Tuning a minibinder against a heme ABC transporter ATP-binding protein

The target, a heme ABC transporter ATP-binding protein from Flavobacteriales, is shown as this sequence, possibly one domain of it: MIEALQVSFKAKDTFLINNIDFSCQNGEFIAVLGPNGAGKSTFLSLLADELHQPGNRILLKECEYPKWCKKTLPKHKAKFSQSFNTDIPLQVEDVVMMGRYPYFEHTPSEEDKKAIQHSMECIDVCPLQHREYNHLSGGEKQRVHLARVLSQLNNPIENKLLFLDEPLNNLDVLHQHKILDLIKEFTRQGNTAIVVIHDLNIAAQYADRILLLNKGEKVLYDTPEKVLTQETISQVYKFPCIVTKNPVNNAPLIIFGV

The starting design is an 80-residue helical minibinder: RKRVIELIKFLASISNEEEIEEHKDEIMEDIEKIIKEYGKEDNYEKYSKILKKIFENIDKFSELILQLKFILVYIVKLSQ

Predicted complex (target, then binder):
């Protein structure tokens, strides 16, 4: 899916990302973990081709980003970012429809309308469809933006890539797990998701592999069982923890401050 | 109308910060011209200020592009 070799990003004499090798396969749910300031969002932006620095090479499906057709690329990858405030009074359905602009020339087709509707159904935003985006809670806004990104990727193309930067913020536990289940199903279909997650125990439960960052560098990139150890996590997060088995799902369970 | 949709599709094709910087003044002029042509008088001042704040205050590429799309999609909705 993605191949990135020795990726770096320097801002004002400081390496925010320093020499990271990364590759992923089709069908993977990859969690990106690390303390605040570890470079999680910066690295995600580099992988998604939103942030660029000369000398970095990143291939999506064996093709460098500059060589991708600009009209086609949005059909193969999308990135979710945290919601924002705006004074523009759009309805929710208009925001979700934005994901379909790569697919039509003048007006949405019937296929586009179906994709919009399906995407709103998948994330429970249909009841909100006629409301103004500005009047939504932060969690509702995040679900709307997820629906927009899903509408962008609603196509028959195989092996699509979804980047999600902290998609669980401002959500209750029910909606967090609904989103995680939807992302997991997306990857079960052969697609790949790279997700910045704050909660180690959520990553332990859902991720196929974990990329652990610290101070702009890769600490480990492996299965949850190999990454989420007492020694590694206590050192990286600089706080005591124990790691046991989650009795519900047998995944690693990290408990800080014992 | 058609020009607004073409600009929205152009924004969907922009992939990184360097491309937005290369076209920044052109995009701003095009959006302001569209706002003036399709906006009501009281809305022109409001949206022009929003546009300037977007380019001055937003460092993140994805948020910048998405906010520009909000303005343009709203204009399309008003022009129906």
């Amino acid at each position: 899916m993605i191949e990135a070799l020795q990726v770096s990003f320097k801002a004002k004499d400081t390496f925010l990302i320093n020499n990271i090798d990364f590759s992923c396969q089709n069908g993977e749910f990859i969690a990106v973990l690390g303390p605040n300031g570890a470079g999680k969002s910066t690295f995600l932006s580099l992988l998604a081709d939103e942030l660029h620095q000369p000398g970095n090479r990143i291939l999506l499906k064996e093709c460098e980003y500059p060589k991708w057709c600009k009209k086609t690329l949005p059909k193969h990858k999308a990135k979710f970012s945290q919601s924002f405030n705006t004074d523009i009074p759009l309805q929710v359905e208009d925001v979700v429809m934005m994901g379909r602009y790569p697919y039509f020339e003048h007006t949405p087709s019937e296929e586009d309308k179906k994709a919009i509707q399906h995407s709103m159904e998948c994330i429970d935003v249909c009841p909100l469809q006629h409301r103004e985006y500005n009047h939504l809670s932060g969690g509702e806004k995040q679900r709307v933006h997820l629906a927009r990104v899903l509408s962008q990727l609603n196509n028959p193309i195989e092996n699509k890539l979804l980047f999600l930067d902290e998609p669980l913020n401002n959500l209750d536990v029910l909606h967090q797990h609904k989103i995680l289940d939807l992302i997991k199903e997306f990857t079960r279909q052969g697609n790949t998701a790279i997700v910045v997650i704050h909660d180690l125990n959520i990553a332990a439960q859902y991720a196929d592999r974990i990329l652990l960052l610290n101070k702009g560098e890769k600490v480990l990139y492996d299965t949850p069982e190999k990454v989420l150890t007492q020694e590694t996590i206590s050192q990286v997060y600089k706080f005591p923890c124990i790691v046991t088995k989650n009795p519900v799902n047998n995944a690693p369970l990290i408990i800080f401050g014992v | 109308r058609k020009r607004v949709i073409e600009l929205i599709k152009f924004l969907a094709s922009i992939s990184n910060e360097e491309e937005i910087e290369e076209h920044k003044d052109e995009i701003m002029e095009d959006i302001e011209k569209i706002i003036k042509e399709y906006g009501k008088e009281d809305n022109y001042e409001k949206y022009s200020k929003i546009l300037k704040k977007i380019f001055e205050n937003i460092d993140k590429f994805s948020e910048l592009i998405l906010q520009l799309k909000f303005i343009l999609v709203y204009i399309v909705k008003l022009s129906q």

The site centers on a largely hydrophobic stretch of the target that includes F84, I88, L90, M98 and Y101. The binder's helix 4 lies across it, with helix 3 touching I88. Helices 1 and 2 reach the flanks, around target P102 to H106 and target D49 to H52. None of these binders has been made or tested, so every structure and binding effect here is a prediction. Each trial modifies the current lead, the best design so far, and substitutions always refer to the binder.

Trial 1 is N16R+F70Y+Y74F. Loop residue N16 touches target E50. On helix 4, F70 nestles among target F84, I88, L90, V95, M98 and their neighbors, while Y74 covers target I88, P89 and L90. Under these substitutions, predicted binding is far worse. The complex cannot be modelled reliably. A hydroxyl at position 70 may be costly in such oily surroundings, but any of the three changes could be responsible.

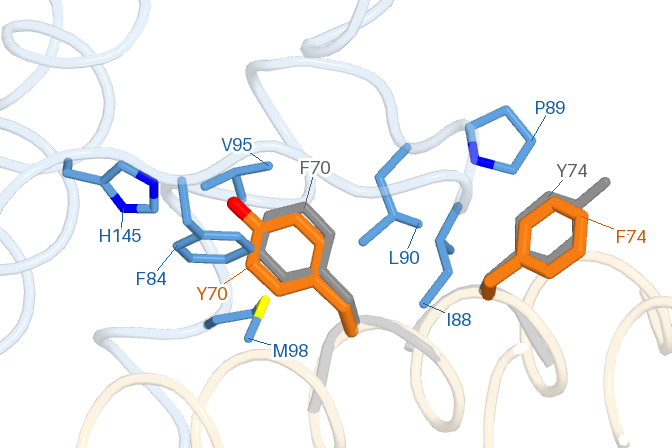
F70Y and Y74F near target F84, I88, L90 and M98, with old side chains in gray, new ones in orange and target residues in blue. Dashes in these pictures mark polar contacts in a single prediction; only those that persist from model to model count as bonds in the text.

Trial 2 is L66Y+V73L, both on helix 4. L66 rests against target F84, H145 and R148, and V73 against target L90, M98 and Y101. With this pair present, the binder's hold is predicted to loosen greatly. No dependable binding geometry emerges. Both replacements are larger, so crowding is a plausible cause.

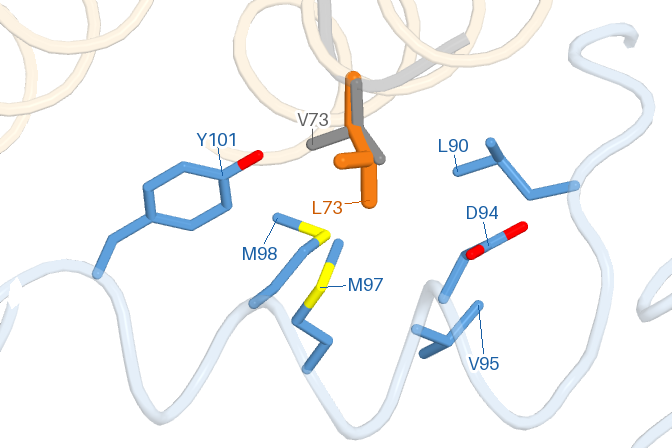
V73L beside target L90, M98 and Y101.

Trial 3 is I8L+S15N. I8 on helix 1 touches target Y101, and loop residue S15 hydrogen-bonds to target D49. In this variant, the modelled association is about as strong as in the current lead. L8 still meets Y101, and N15 bonds to target D49 and K77. Similar side chains seem to do similar jobs, and the pair is not adopted.

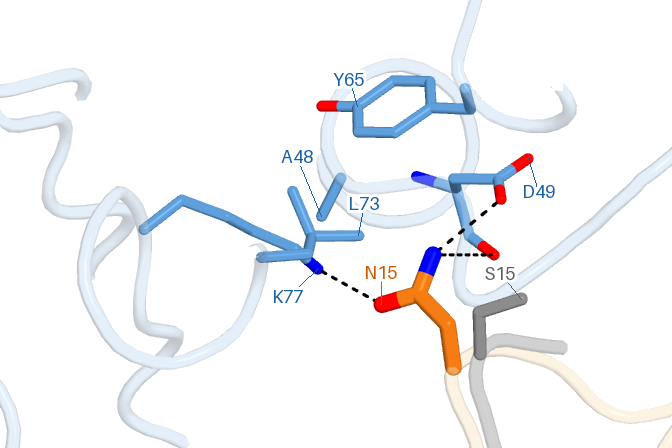
S15N near target D49 and K77.

Trial 4 is K9R, on helix 1, where the lysine hydrogen-bonds to the backbone of target Y101 and F104. The prediction is essentially no change in binding. Arginine keeps those bonds, adds one to the backbone of target P102 and lies along the adjoining loop. Either long, positive donor appears adequate, and K9 stays.

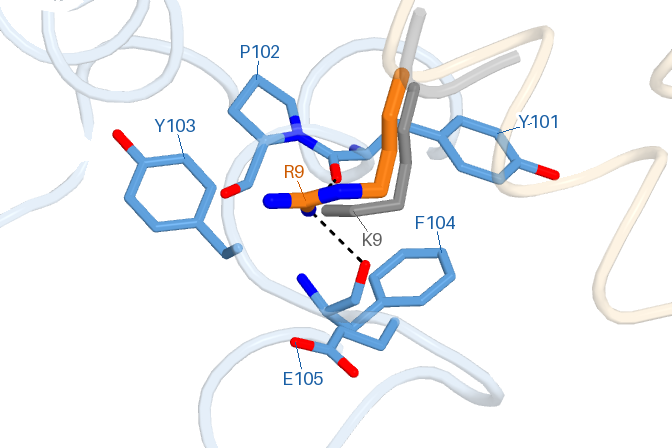
K9R beside target Y101, P102, F104 and E105.

Trial 5 is S13I+K69M. S13 on helix 1 touches target K70, and K69 on helix 4 only grazes target M98. Predicted affinity after these substitutions is improved. I13 keeps the contact with K70, while M69 settles against M98. Methionine offers lysine's reach without its charge, and isoleucine offers more nonpolar surface than serine. Either or both may help, and this variant becomes the current lead.

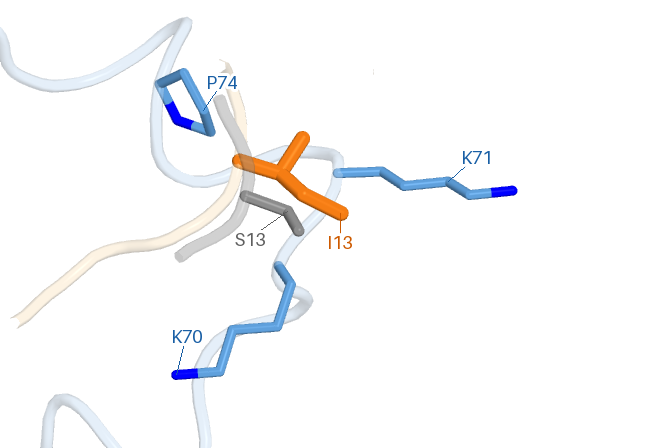
S13I near target K70, K71 and P74.

Trial 6 is S15Q+E18Q. S15 hydrogen-bonds to target D49, and E18 on helix 2 to target H52. Placed in the current lead, the pair leaves predicted binding about where it was. Q15 trades D49 for contact with target L73 and a bond to target K77, while Q18 only brushes H52. Binder N16 picks up a bond to D49, so gains and losses may cancel. The lead is unchanged.

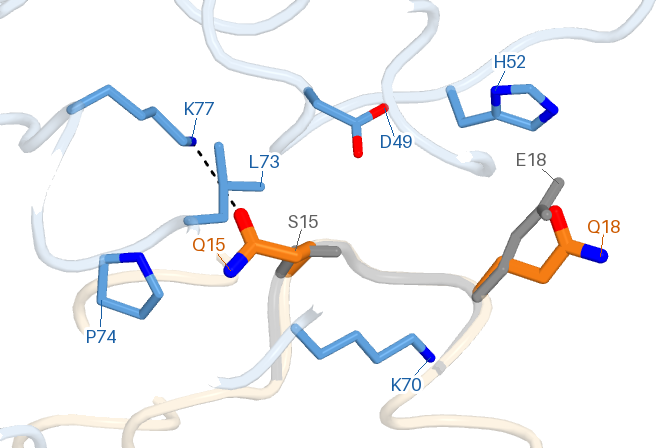
S15Q and E18Q near target D49, H52, L73 and K77.

Trial 7 is E19P+K77A. E19 on helix 2 forms a salt bridge with target K70, and binder K77 on helix 4 forms one with target D94. Under this pair, computed binding is far worse. The binder can no longer be placed with confidence. Both charged partners are gone, and proline may also disturb helix 2, so the cause cannot be narrowed down.

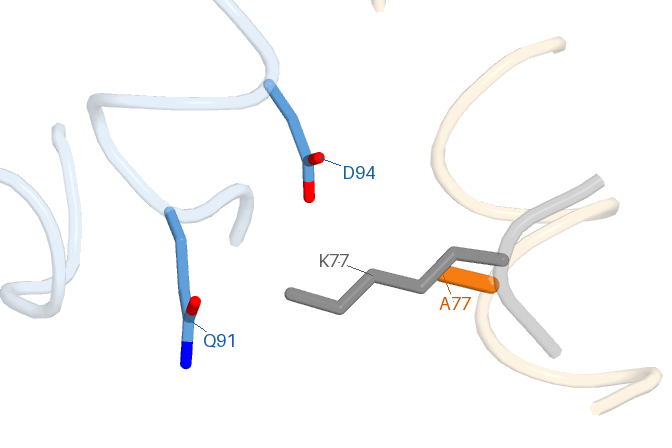
Binder K77A beside target Q91 and D94.

Trial 8 is K9D+S15A+L66V. K9 bonds to the backbone of target Y101 and F104, S15 bonds to target D49, and L66 lies against target F84 and R148. With all three present, the hold is expected to loosen. D9 and A15 make no lasting target contact, although V66 keeps leucine's partners. Neither aspartate nor alanine can donate the lost side-chain hydrogen bonds, which may account for the decline.

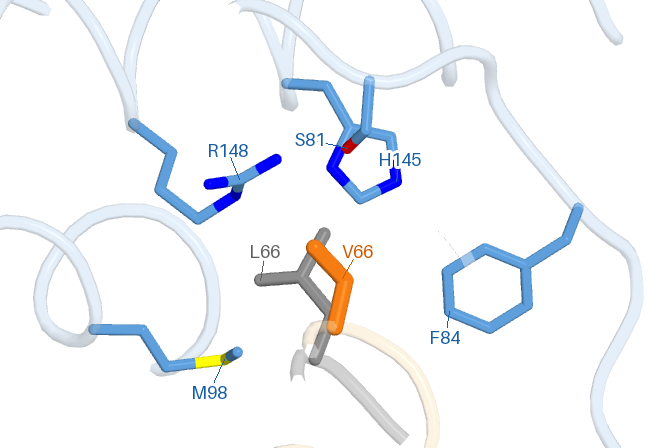
L66V among target F84, H145 and R148.

Trial 9 is G39L, at a loop glycine with no persistent target contact. In this variant, the predicted association is stronger than in the current lead. L39 does not engage the target either, so contacts do not explain the gain. Replacing flexible glycine might steady the binder's own fold. G39L is carried forward.

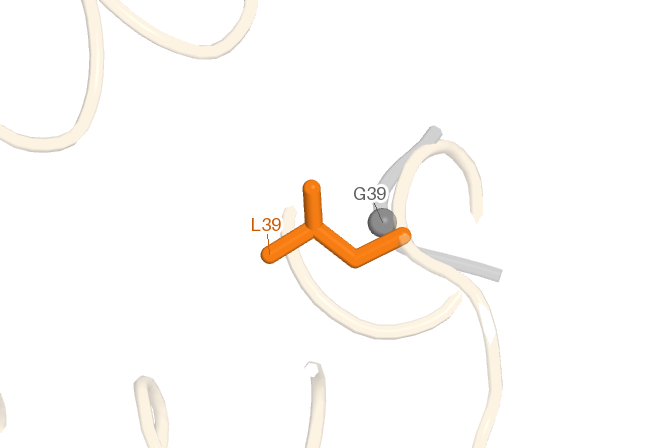
G39L, with no target residue close enough to be drawn.

Trial 10 is S15Q+L72I. S15 bonds to target D49 and, backbone to backbone, to target E50, while L72 on helix 4 has no regular target partner. The prediction is a worse binder. Q15 gives up those bonds and touches target L73, I72 stays out of contact, and binder Y47 and V73 lose touch with target I88 and Y101, respectively. S15Q was tolerated in trial 6, which casts some suspicion on L72I, though the background differs.

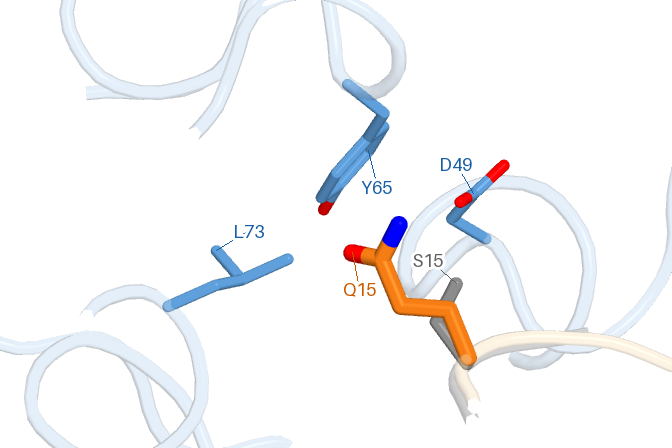
S15Q near target D49, Y65 and L73.

Trial 11 is I50H+L66P+Y74D. I50 on helix 3 skims target D87 and I88, L66 meets target F84 and R148, and Y74 covers target I88 to L90. Predicted affinity after these substitutions is sharply reduced. No trustworthy complex is obtained. Proline probably disrupts helix 4, and aspartate puts a charge where a ring covered nonpolar residues, but their effects are not separated.

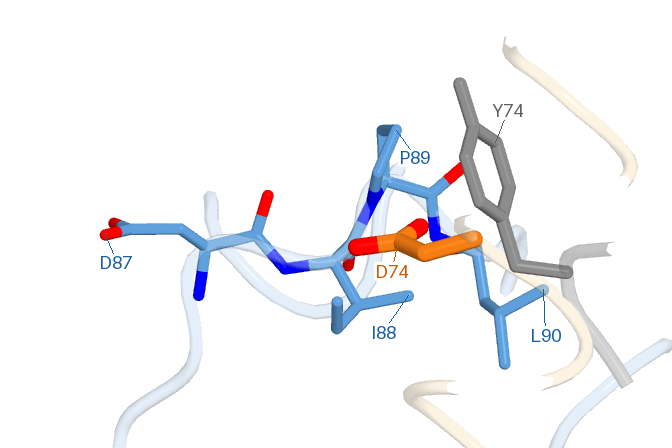
Y74D near target I88, P89 and L90, with the variant superimposed on the earlier design's pose.

Trial 12 is K2L+I8M+F61H. On helix 1, K2 touches target H106 and I8 touches target Y101, while F61 on helix 4 rests on target E50. Placed in the current lead, the set shifts predicted binding unfavorably. M8 keeps Y101, but L2 hardly reaches H106, H61 loses E50, and binder S62 drops its hydrogen bond to target S81. These losses at the margins may add up.

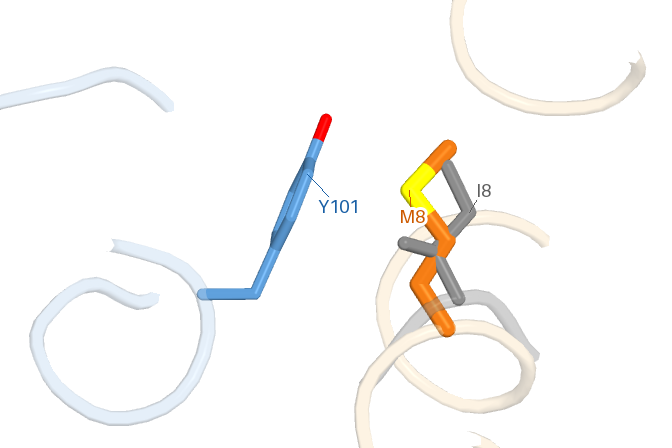
I8M beside target Y101.

Trial 13 is E19Q+K46A+Y47I. E19 pairs with target K70. On helix 3, K46 lightly touches target D87 and Y47 leans on target I88. Under these substitutions, modelled binding is far worse. Q19 cannot form the salt bridge, and neither A46 nor I47 holds a target contact. The shorter side chains may leave helix 3 without a foothold, though the loss at position 19 could also contribute.

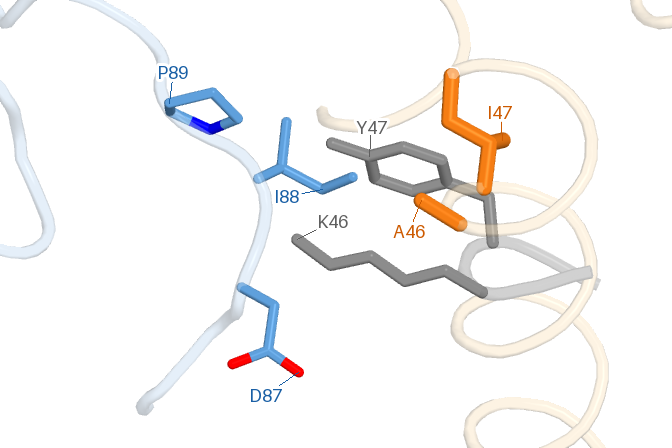
Y47I and K46A near target D87, I88 and P89.

Trial 14 is Q67N+L72I, both on helix 4. Q67 lies against target F84, and L72 makes no consistent target contact. With this pair present, the hold is predicted to loosen greatly. N67 still touches F84, but binder K2 and Y47 lose target H106 and I88, respectively. Asparagine and isoleucine suit helices less well than the residues they replace, which might alter how the binder sits. The contacts alone hardly explain so large a drop.

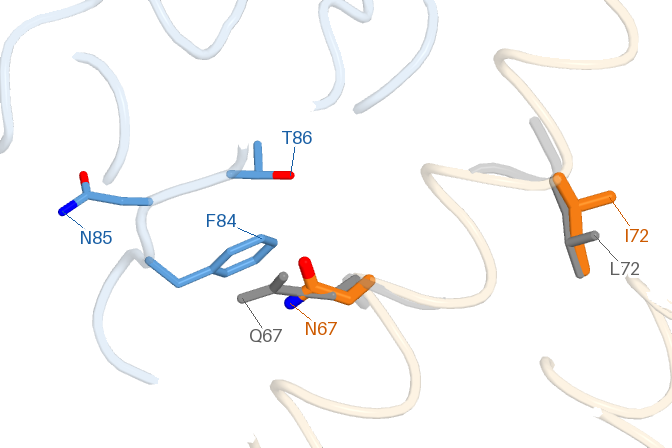
Q67N and L72I, with target F84, N85 and T86.

Trial 15 is E17P+E19D+I50K. E17, at the start of helix 2, shares a backbone hydrogen bond with target E50. E19 pairs with target K70, and I50 skims target D87 and I88. In this variant, the computed association is stronger than in the current lead. P17 rests against target E50 and H52, while D19 only brushes K70. K50 lies along I88 and forms a salt bridge with target D87, as binder K46 now does too. Positive charge facing D87 is a likely contributor, and proline often suits a helix's first turn, but neither is tested alone. All three substitutions join the lead. The E19 salt bridge appears dispensable here, which points toward the other changes in trials 7 and 13.

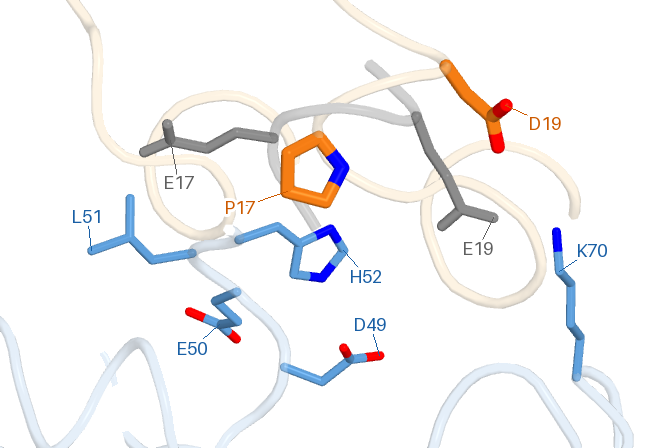
E17P and E19D near target E50, H52 and K70.

Trial 16 is Y47F, which removes the hydroxyl from the ring that leans on target I88. The prediction is a much worse binder. The model no longer finds a convincing placement. With Y47I in trial 13, this suggests that tyrosine itself matters and a nonpolar stand-in is not enough. No hydrogen bond from Y47 to the target is seen, so the contacts leave the reason open.

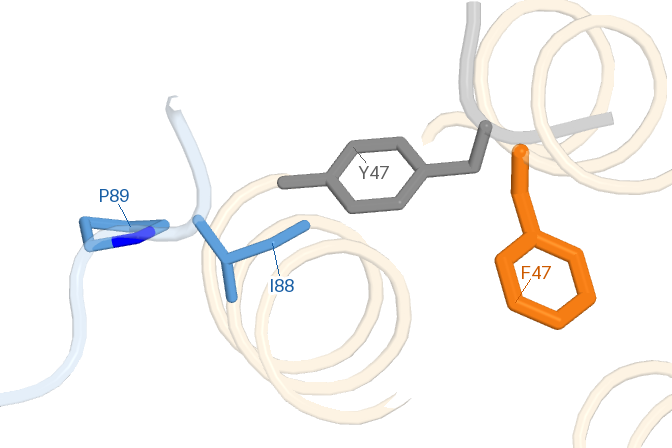
Y47F beside target I88 and P89, with the variant superimposed on the earlier design's pose.

Trial 17 is A12T, at a helix 1 alanine with no stable target contact in the current lead. Predicted affinity after this substitution is reduced. T12 grazes target P74, Y101 and P102, while binder I13 loses target P102 and binder I14 loses target K70. The branched side chain may nudge helix 1 out of its preferred position.

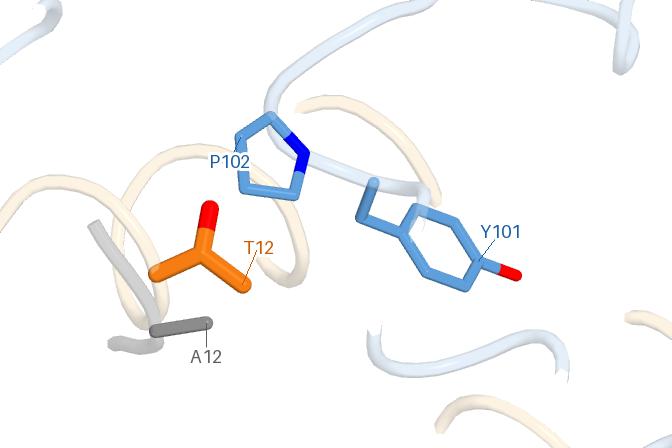
A12T near target Y101 and P102.

Trial 18 is A12T+Q67N+V76I. Q67 touches target F84, while A12 and helix 4's V76 have no fixed target partners. Placed in the current lead, the set shifts predicted binding unfavorably. T12 meets target P102, N67 keeps F84, and I76 just reaches target Y101. Binder I13 and I14 lose the same contacts as under A12T alone, so that substitution may be enough to explain the decline.

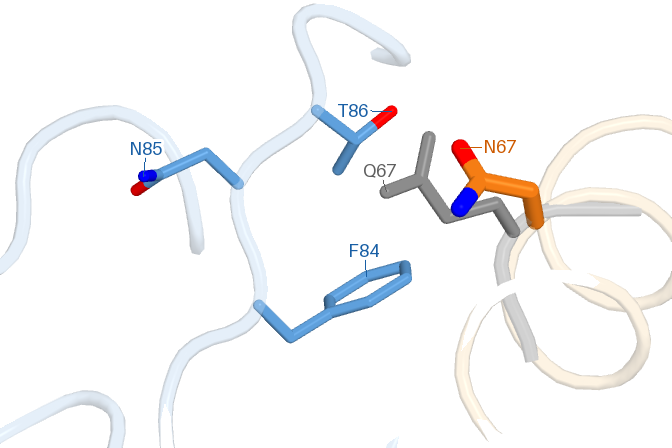
Q67N beside target F84, N85 and T86.

The best design overall comes from trial 15 and carries S13I+E17P+E19D+G39L+I50K+K69M. It is predicted to bind far better than the start, with a confidently modelled interface.

Its sequence is: RKRVIELIKFLAIISNPEDIEEHKDEIMEDIEKIIKEYLKEDNYEKYSKKLKKIFENIDKFSELILQLMFILVYIVKLSQ

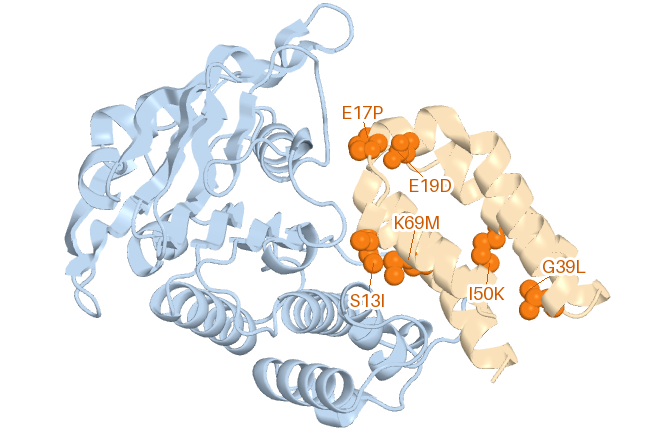
The whole final complex, with the target in pale blue, the binder in pale orange and side chains that differ from the start as orange spheres.

The predictions favor a binder whose helix 4 covers the target's hydrophobic stretch with nonpolar and aromatic side chains. Binder F70 sits at the center, with L66 on target F84, M69 and V73 on target M98 and Y101, and Y74 on target I88 to L90. Binder Y47 adds to the cover of I88, and even phenylalanine is a poor replacement.

Around this core, the favored design has lysines at binder positions 46 and 50 facing target D87, and at 77 facing target D94. Position 9 suits lysine or arginine as a donor to the backbone of target Y101 and F104. Binder I13 near target P102, P17 against target E50 and H52, and L39 away from the interface complete the preferred set.

The single substitutions to avoid are Y47F and A12T. Evidence from combined substitutions also argues, less firmly, against resizing positions 66 and 73, adding polarity at 70, putting acid at 9 or 74, removing the lysine at 77, placing proline within helix 4, and using Q67N or L72I.